Swapping side chains in a nanobody against a UPF0033 domain

The surface that this nanobody covered was largely helical, a patch of hydrophobic side chains with polar and charged ones around it, bordered by strand and loop. It belonged to a UPF0033 domain-containing protein from Emcibacteraceae.

Target sequence: MKVNNPADVAGGKSAPLDLDVRGHKCPIPILRLRRCLEGQAAGTYIRITATDPMTQIDIPHFCQQAGHMLIEQTEIGENLYFLIKKTGD

Starting nanobody: QVQLVESGGGLVQAGGSLRLSCAASGITGIIILSGWYRQAPGKERELVAGIDYRRGAPYYADSVKGRFTISRDNAKNTVYLQMNSLKPEDTAVYYCAALIREGGYIVYWGQGTQVTVSS

Folding the sequences together gives this model.
Amino acid sequence: MKVNNPADVAGGKSAPLDLDVRGHKCPIPILRLRRCLEGQAAGTYIRITATDPMTQIDIPHFCQQAGHMLIEQTEIGENLYFLIKKTGD
Amino acid sequence: QVQLVESGGGLVQAGGSLRLSCAASGITGIIILSGWYRQAPGKERELVAGIDYRRGAPYYADSVKGRFTISRDNAKNTVYLQMNSLKPEDTAVYYCAALIREGGYIVYWGQGTQVTVSS
């Protein structure tokens, strides 16, 4: 399944898609992540930037339930960064 | 190994109150934040209330604001959910979750406690 990101159209998944949900609070970050992933092929990497502390539970839980991989999770200042890989549909 | 154990669930009439507890044991790292989630039959698990241990400021879902209060006792590694003015719509299995730093960030879940609110 193809996505509109130019890197994905070029046949590579080398660059992660960026999803910026800073300033949004539960449940909006998860709703946006879910919608973003619906358009992506398995193997796509998504880089998420958030500020709601509850994303630190919500995003790992979503990944666990949906079967996606949580590759990285870091906090720098008030910003929260997640790297996930969409696995099988 | 980390275990989260919920207690305090049960059957209560609408308008009543319950207090849930979530006791954490076996912790070798630092609890970063805790939350209460609930899942009604046929629905997805949803966040009810959360607390960030660094800032202490609680978070509440709109459906429970003003009725539920999350709090914690650091000495006992226990988090509480005081549920007041209960409605039948609050009927669900309630789960506690904690984000714990043990080299990496790991989310732990309890097994759940049933809350049933009768009309």
């Amino acid at each position: 399944m193809k996505v509109n990101n130019p890197a994905d159209v070029a046949g590579g998944k080398s660059a992660p898609l960026d999803l910026d949900v800073r300033g949004h609070k539960c449940p909006i970050p998860i709703l946006r992540l879910r919608r973003c992933l619906e358009g992506q092929a398995a193997g796509t990497y998504i880089r998420i930037t958030a500020t709601d502390p509850m994303t630190q539970i919500d995003i790992p839980h979503f990944c666990q339930q949906a079967g996606h991989m949580l590759i990285e999770q870091t906090e720098i200042g008030e910003n929260l960064y997640f790297l996930i890989k969409k696995t099988g549909d | 190994q980390v275990q989260l154990v919920e207690s305090g669930g049960g059957l209560v009439q609408a308008g009543g109150s319950l207090r849930l507890s979530c006791a954490a044991s076996g912790i070798t790292g630092i609890i970063i934040l805790s939350g209460w989630y609930r899942q009604a039959p046929g629905k997805e698990r949803e966040l009810v209330a959360g607390i960030d241990y660094r800032r202490g400021a609680p978070y509440y879902a709109d459906s429970v604001k003003g009725r539920f209060t999350i709090s914690r006792d650091n000495a006992k590694n226990t988090v509480y959910l005081q549920m007041n003015s209960l409605k039948p719509e609050d009927t669900a299995v309630y789960y506690c979750a904690a984000l714990i730093r043990e080299g990496g960030y790991i989310v732990y879940w309890g097994q759940g406690t049933q809350v049933t609110v009768s009309s």

Residues are numbered sequentially along each chain, not by an antibody scheme. Every structure and outcome here came from computational prediction, not from an assay. Each mutant was built on and compared with the baseline, meaning the best design up to that point.

In the starting model, binder L33 in CDR1 lay against target P53, M54 and I57. The nanobody's framework also took part: Y37 and W109 met target I57, L47 met target C26 and M54, and R45 and W109 met target H61. From CDR3, A97 and V107 rested on target I57, and L99 on target Q56. Binder Y37 hydrogen-bonded to target D58, and salt bridges joined binder E44 to target R34 and binder R54 to target E75.

Mutant 1. The swap L99I, in CDR3, gave a large predicted loss. The leucine had rested against target Q56, but with isoleucine the model could not place the nanobody with confidence. The two side chains are equally large and similarly hydrophobic, so shape was the likely problem: isoleucine branches right next to the backbone.

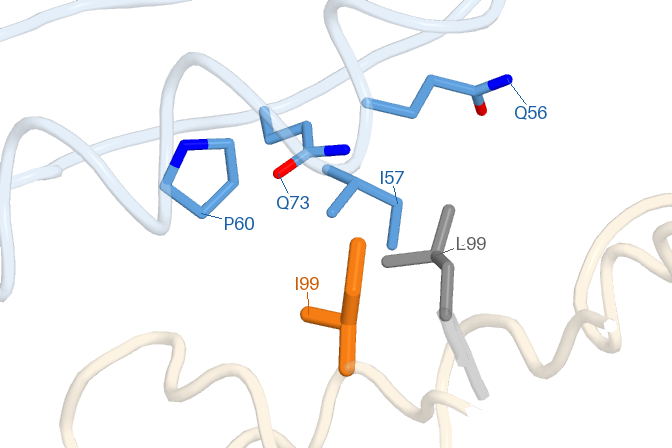
L99I beside target Q56, I57, P60 and Q73, with the old side chain in gray, the new one in orange and target residues in blue. Throughout, dashed lines are the polar contacts of just the one model drawn; a bond that most other predictions lack is treated as absent in the text.

Mutant 2. G35F, in CDR1, also produced a large predicted loss. The glycine had only grazed target M54, and the mutant had no reliable docking position. A glycine that close to the target may leave no room for a side chain, let alone an aromatic ring.

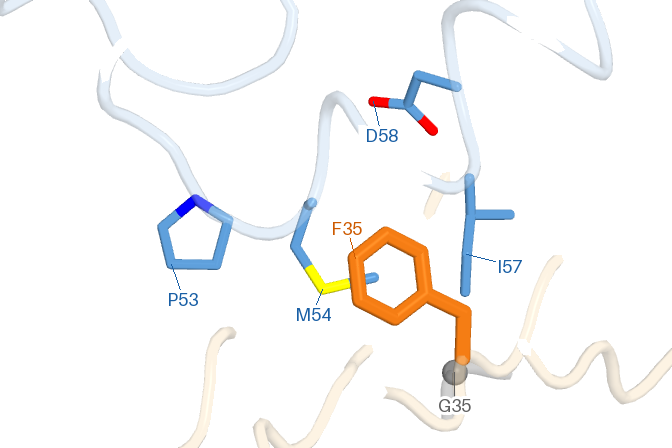
G35F laid onto the earlier design's pose, with target P53, M54, I57 and D58.

Mutant 3. With A97V, at the base of CDR3, the result was a predicted loss. Alanine and valine both sat against target I57, so the extra bulk found no new partner. The alanine's methyl group probably filled the available space already. The starting design remained the baseline.

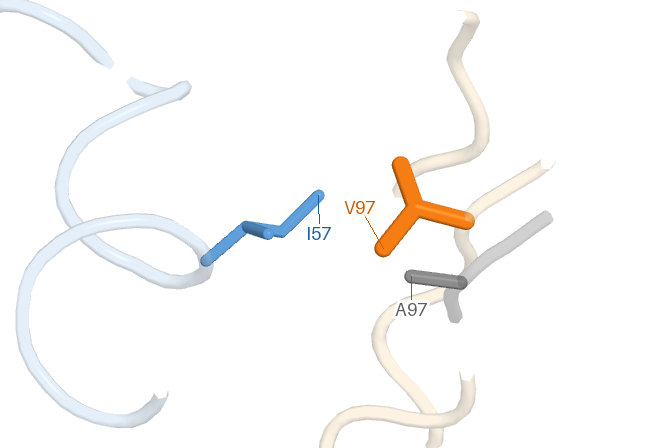
A97V next to target I57.

Mutant 4. Combining D52M in CDR2 with A97V led to a large predicted loss. Binder D52 had brushed target P53 and A97 had lain against target I57, but the double mutant could not be docked reliably. Since A97V alone had done less damage, the long, nonpolar methionine probably added to the harm, although it was never tried by itself.

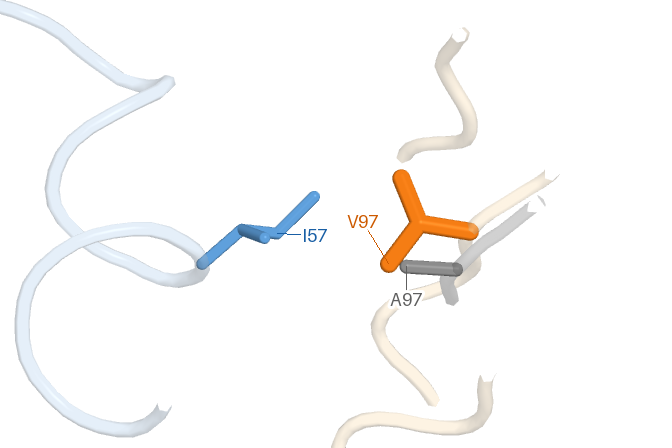
The A97V swap of the double mutant, with target I57.

Mutant 5. S34L, in CDR1, came out as a predicted loss. The serine had made glancing contact with target M54, whereas the leucine made no lasting contact at all. Binder R55 gained a salt bridge to target E75, but binder A97 came away from target I57. The larger side chain may have disturbed the way neighbouring residues met the hydrophobic patch.

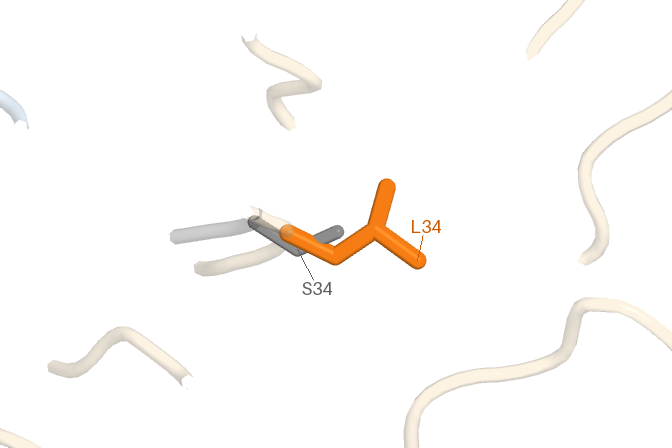
S34L, with the old binder laid onto the new pose and no target residue near enough to draw.

Mutant 6. For L99Q, the outcome was a predicted loss. The glutamine kept the leucine's contact with target Q56 and added hydrogen bonds to that residue's backbone and to target Q73. The bridge from binder R55 to target E75 appeared again, while binder L33 lost touch with target P53. Polar groups must give up water to pair at an interface, so the new bonds may have been worth less than the hydrophobic packing that went.

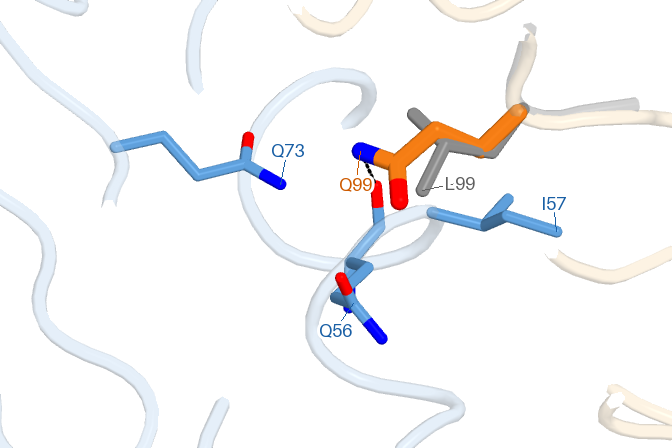
L99Q with target Q56, I57 and Q73.

Mutant 7. L33T in CDR1, together with Y105G in CDR3, brought a predicted loss. Threonine still reached target M54 and I57 but, unlike leucine, fell short of P53. Glycine gave up the tyrosine's faint contact with target E75, and binder R55 once more bridged to E75. Thinner cover of the hydrophobic patch was a plausible cause, but the effects of the two swaps could not be separated.

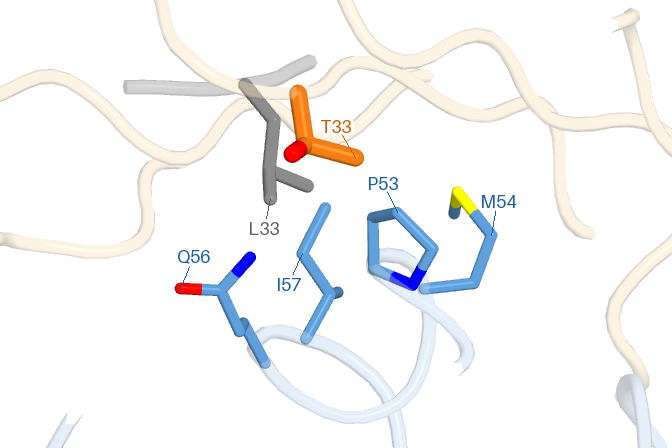
L33T with target P53, M54, Q56 and I57.

Mutant 8. I32L in CDR1 and P58T in CDR2 together yielded a predicted gain. Neither binder position held a lasting contact with the target, before or after. The visible change was the salt bridge from binder R55 to target E75, this time with no contact lost elsewhere. That bridge had also formed in three mutants that lost ground, so it was no guarantee of a gain. The swaps may have helped the loops settle, though neither could be credited alone. Both were carried into the new baseline.

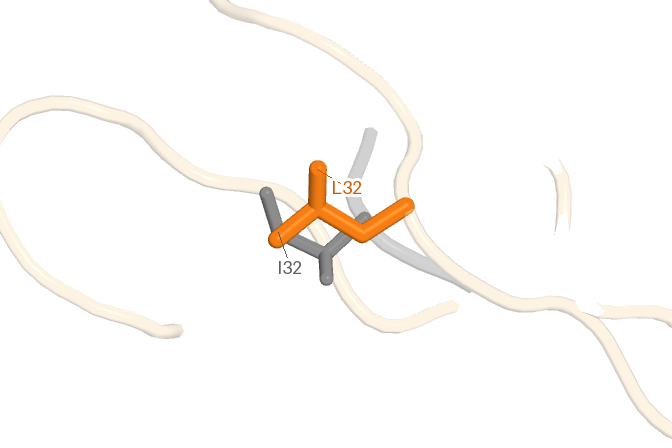
I32L, with no target residue close enough to be shown.

Mutant 9. G50I, in CDR2, registered a predicted loss. The glycine had just skimmed target M54; the isoleucine met target P53 instead, and the whole nanobody shifted. Binder L33 left target P53, M54 and I57 for Q56, binder L99 picked up target P60, and binder D52 came close to the like charge of target E75. The added bulk seems to have levered the nanobody away from its earlier fit.

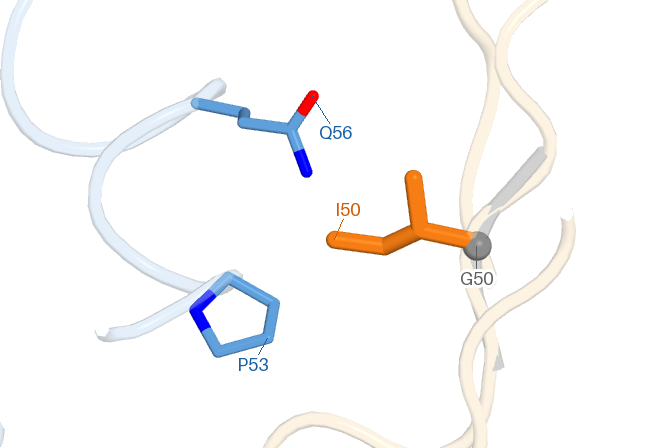
G50I with target P53 and Q56, the old binder laid onto the new pose.

Mutant 10. The swap G35S caused a large predicted loss. In the baseline this CDR1 glycine lightly touched target M54 and I57, and with serine the model found no dependable arrangement. Because a small polar side chain fared as badly as phenylalanine, the position probably needed glycine itself, for clearance or for its backbone freedom.

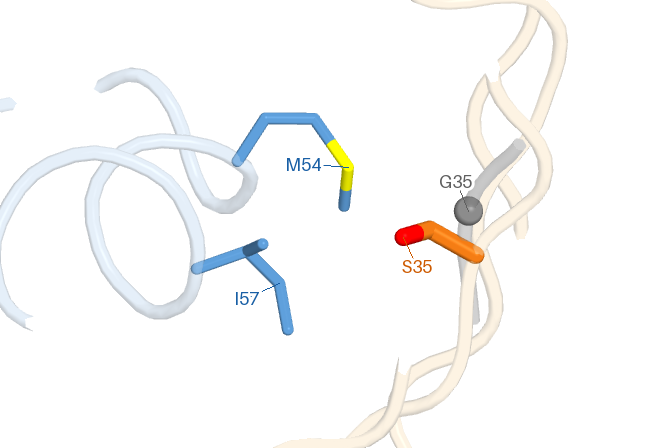
G35S near target M54 and I57.

Mutant 11. Y105L, in CDR3, delivered a predicted gain. The tyrosine had by then only a marginal contact with target Q73, whereas the leucine settled against it. Glutamine has nonpolar carbons beneath its amide, and a compact aliphatic side chain may have fitted them better than a long, flat ring. This mutant became the baseline.

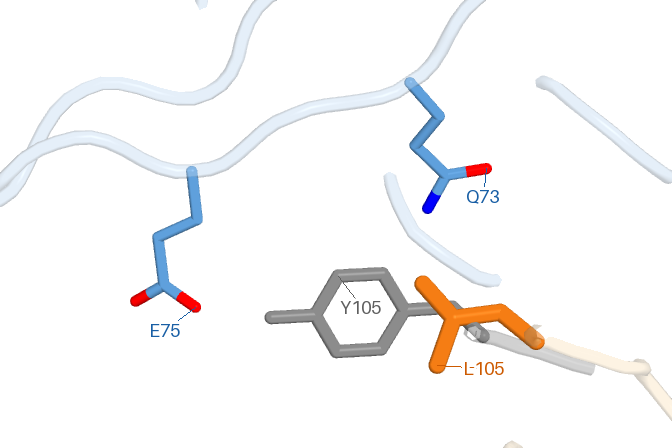
Y105L with target Q73 and E75.

Mutant 12. Pairing R54D in CDR2 with L99V in CDR3 resulted in a large predicted loss. Binder R54 had formed a salt bridge with target E75 and L99 had leaned on target Q56, but the mutant's placement was too uncertain to read contacts from. Either swap could have been responsible. Aspartate would put a negative charge near a glutamate, and valine branches next to the backbone like the isoleucine of mutant 1.

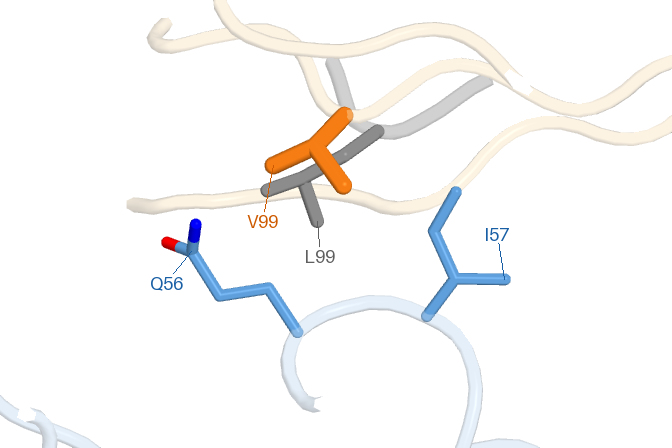
The L99V swap of the double mutant, with target Q56 and I57.

Mutant 13. On its own, R54T meant a predicted loss. The arginine's salt bridge to target E75 disappeared, and the short, neutral threonine offered nothing in its place. New contacts from binder L33 to target Q56 and from binder R45 to target H61 did not make up the difference. This single swap suggested that a long, positive side chain mattered here.

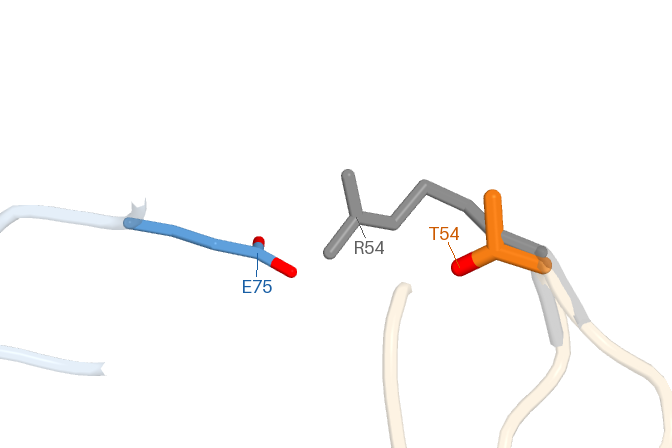
R54T and target E75.

Mutant 14. A predicted gain followed from G56D, in CDR2. Neither the glycine nor the aspartate stayed in contact with the target, so the contacts did not explain the result. One possibility was that the aspartate steadied the loop carrying binder R54 and R55. The swap joined the baseline.

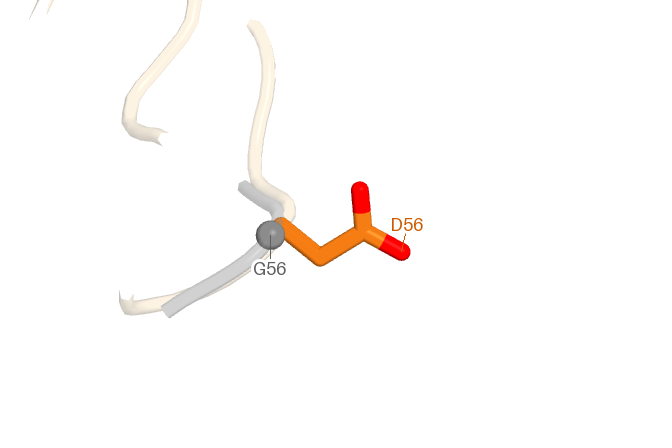
G56D, with no target residue within drawing range.

Mutant 15. I106T, in CDR3, left the prediction essentially unchanged. Neither side chain engaged the target, which probably explained why a polar residue could stand in for a hydrophobic one. The baseline kept its isoleucine.

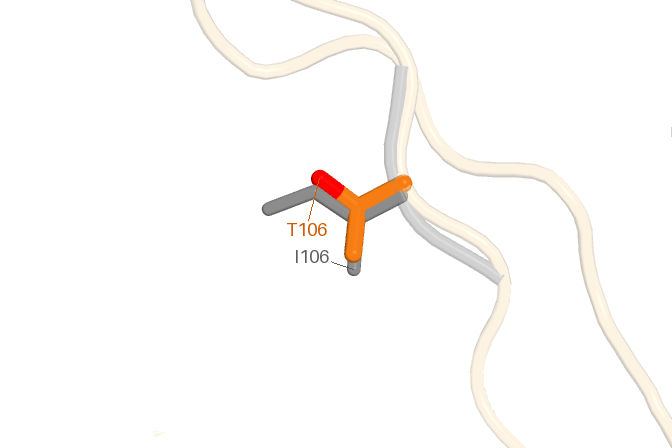
I106T, with no target residue near enough to appear.

Mutant 16. G35K gave a large predicted loss. The CDR1 glycine had lain just within reach of target M54, and the lysine mutant had no trustworthy docked structure. Aromatic, small polar and charged replacements had now all met the same end, which pointed to a need for glycine more than to any one unsuitable chemistry.

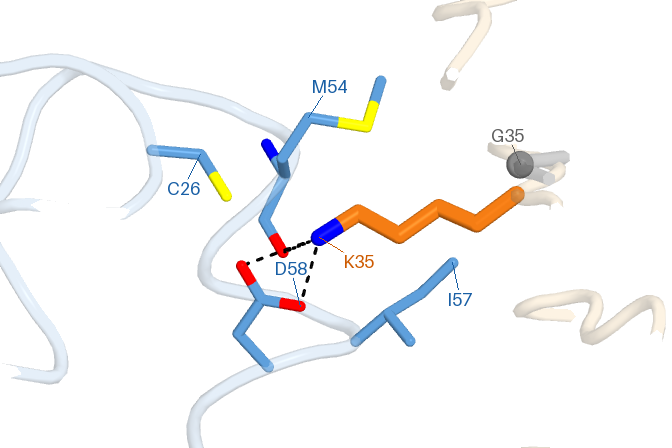
G35K with target C26, M54, I57 and D58.

Mutant 17. I30T in CDR1, combined with I106T, made no appreciable difference to the prediction. Both binder positions stayed clear of the target, whether isoleucine or threonine, and both appeared to tolerate the more polar residue. Neither swap was kept.

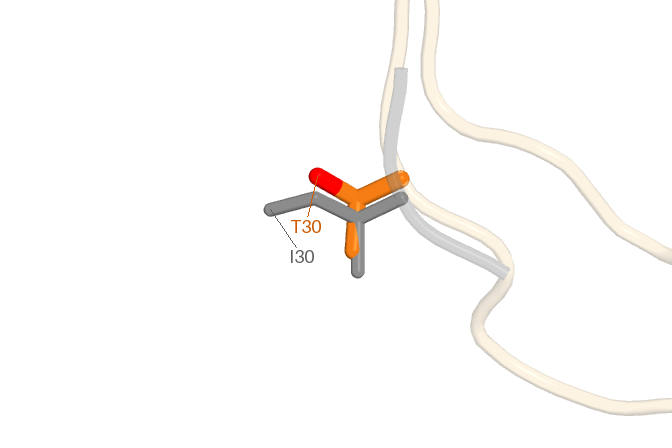
I30T, with no target residue close enough to draw.

The best design overall was mutant 14, which carried I32L, G56D, P58T and Y105L. It showed a large predicted gain over the start, and its interface was modelled with confidence.

Final nanobody: QVQLVESGGGLVQAGGSLRLSCAASGITGIILLSGWYRQAPGKERELVAGIDYRRDATYYADSVKGRFTISRDNAKNTVYLQMNSLKPEDTAVYYCAALIREGGLIVYWGQGTQVTVSS

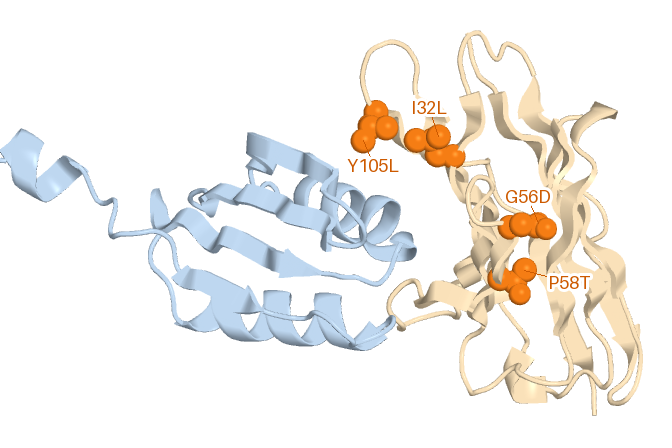
The whole final complex, with the target in pale blue, the binder in pale orange and the side chains that differ from the start as orange spheres.

The predictions favored a binder that fitted closely over target P53, M54 and I57. In the final model, binder L33 spanned that patch, L47 and Y59 helped cover M54, and Y37, A97, V107 and W109 surrounded I57. The framework contacts were never varied, so their importance rested on the structure alone. Leucine was preferred at binder 99, against target Q56, and at binder 105, where it had improved the fit to target Q73. Around the rim, binder R54 and R55 supplied positive charge for target E75, binder E44 paired with target R34, and binder Y37 hydrogen-bonded to target D58.

The things to avoid, by these predictions, were any side chain at binder G35, added bulk at binder S34, G50 or A97, an early-branching or polar replacement for binder L99, and removal of the positive charge at binder 54. New hydrogen bonds or salt bridges did not pay when contact with the hydrophobic patch was lost. The favored designs kept that core intact and changed residues at its edge or in the loops behind it.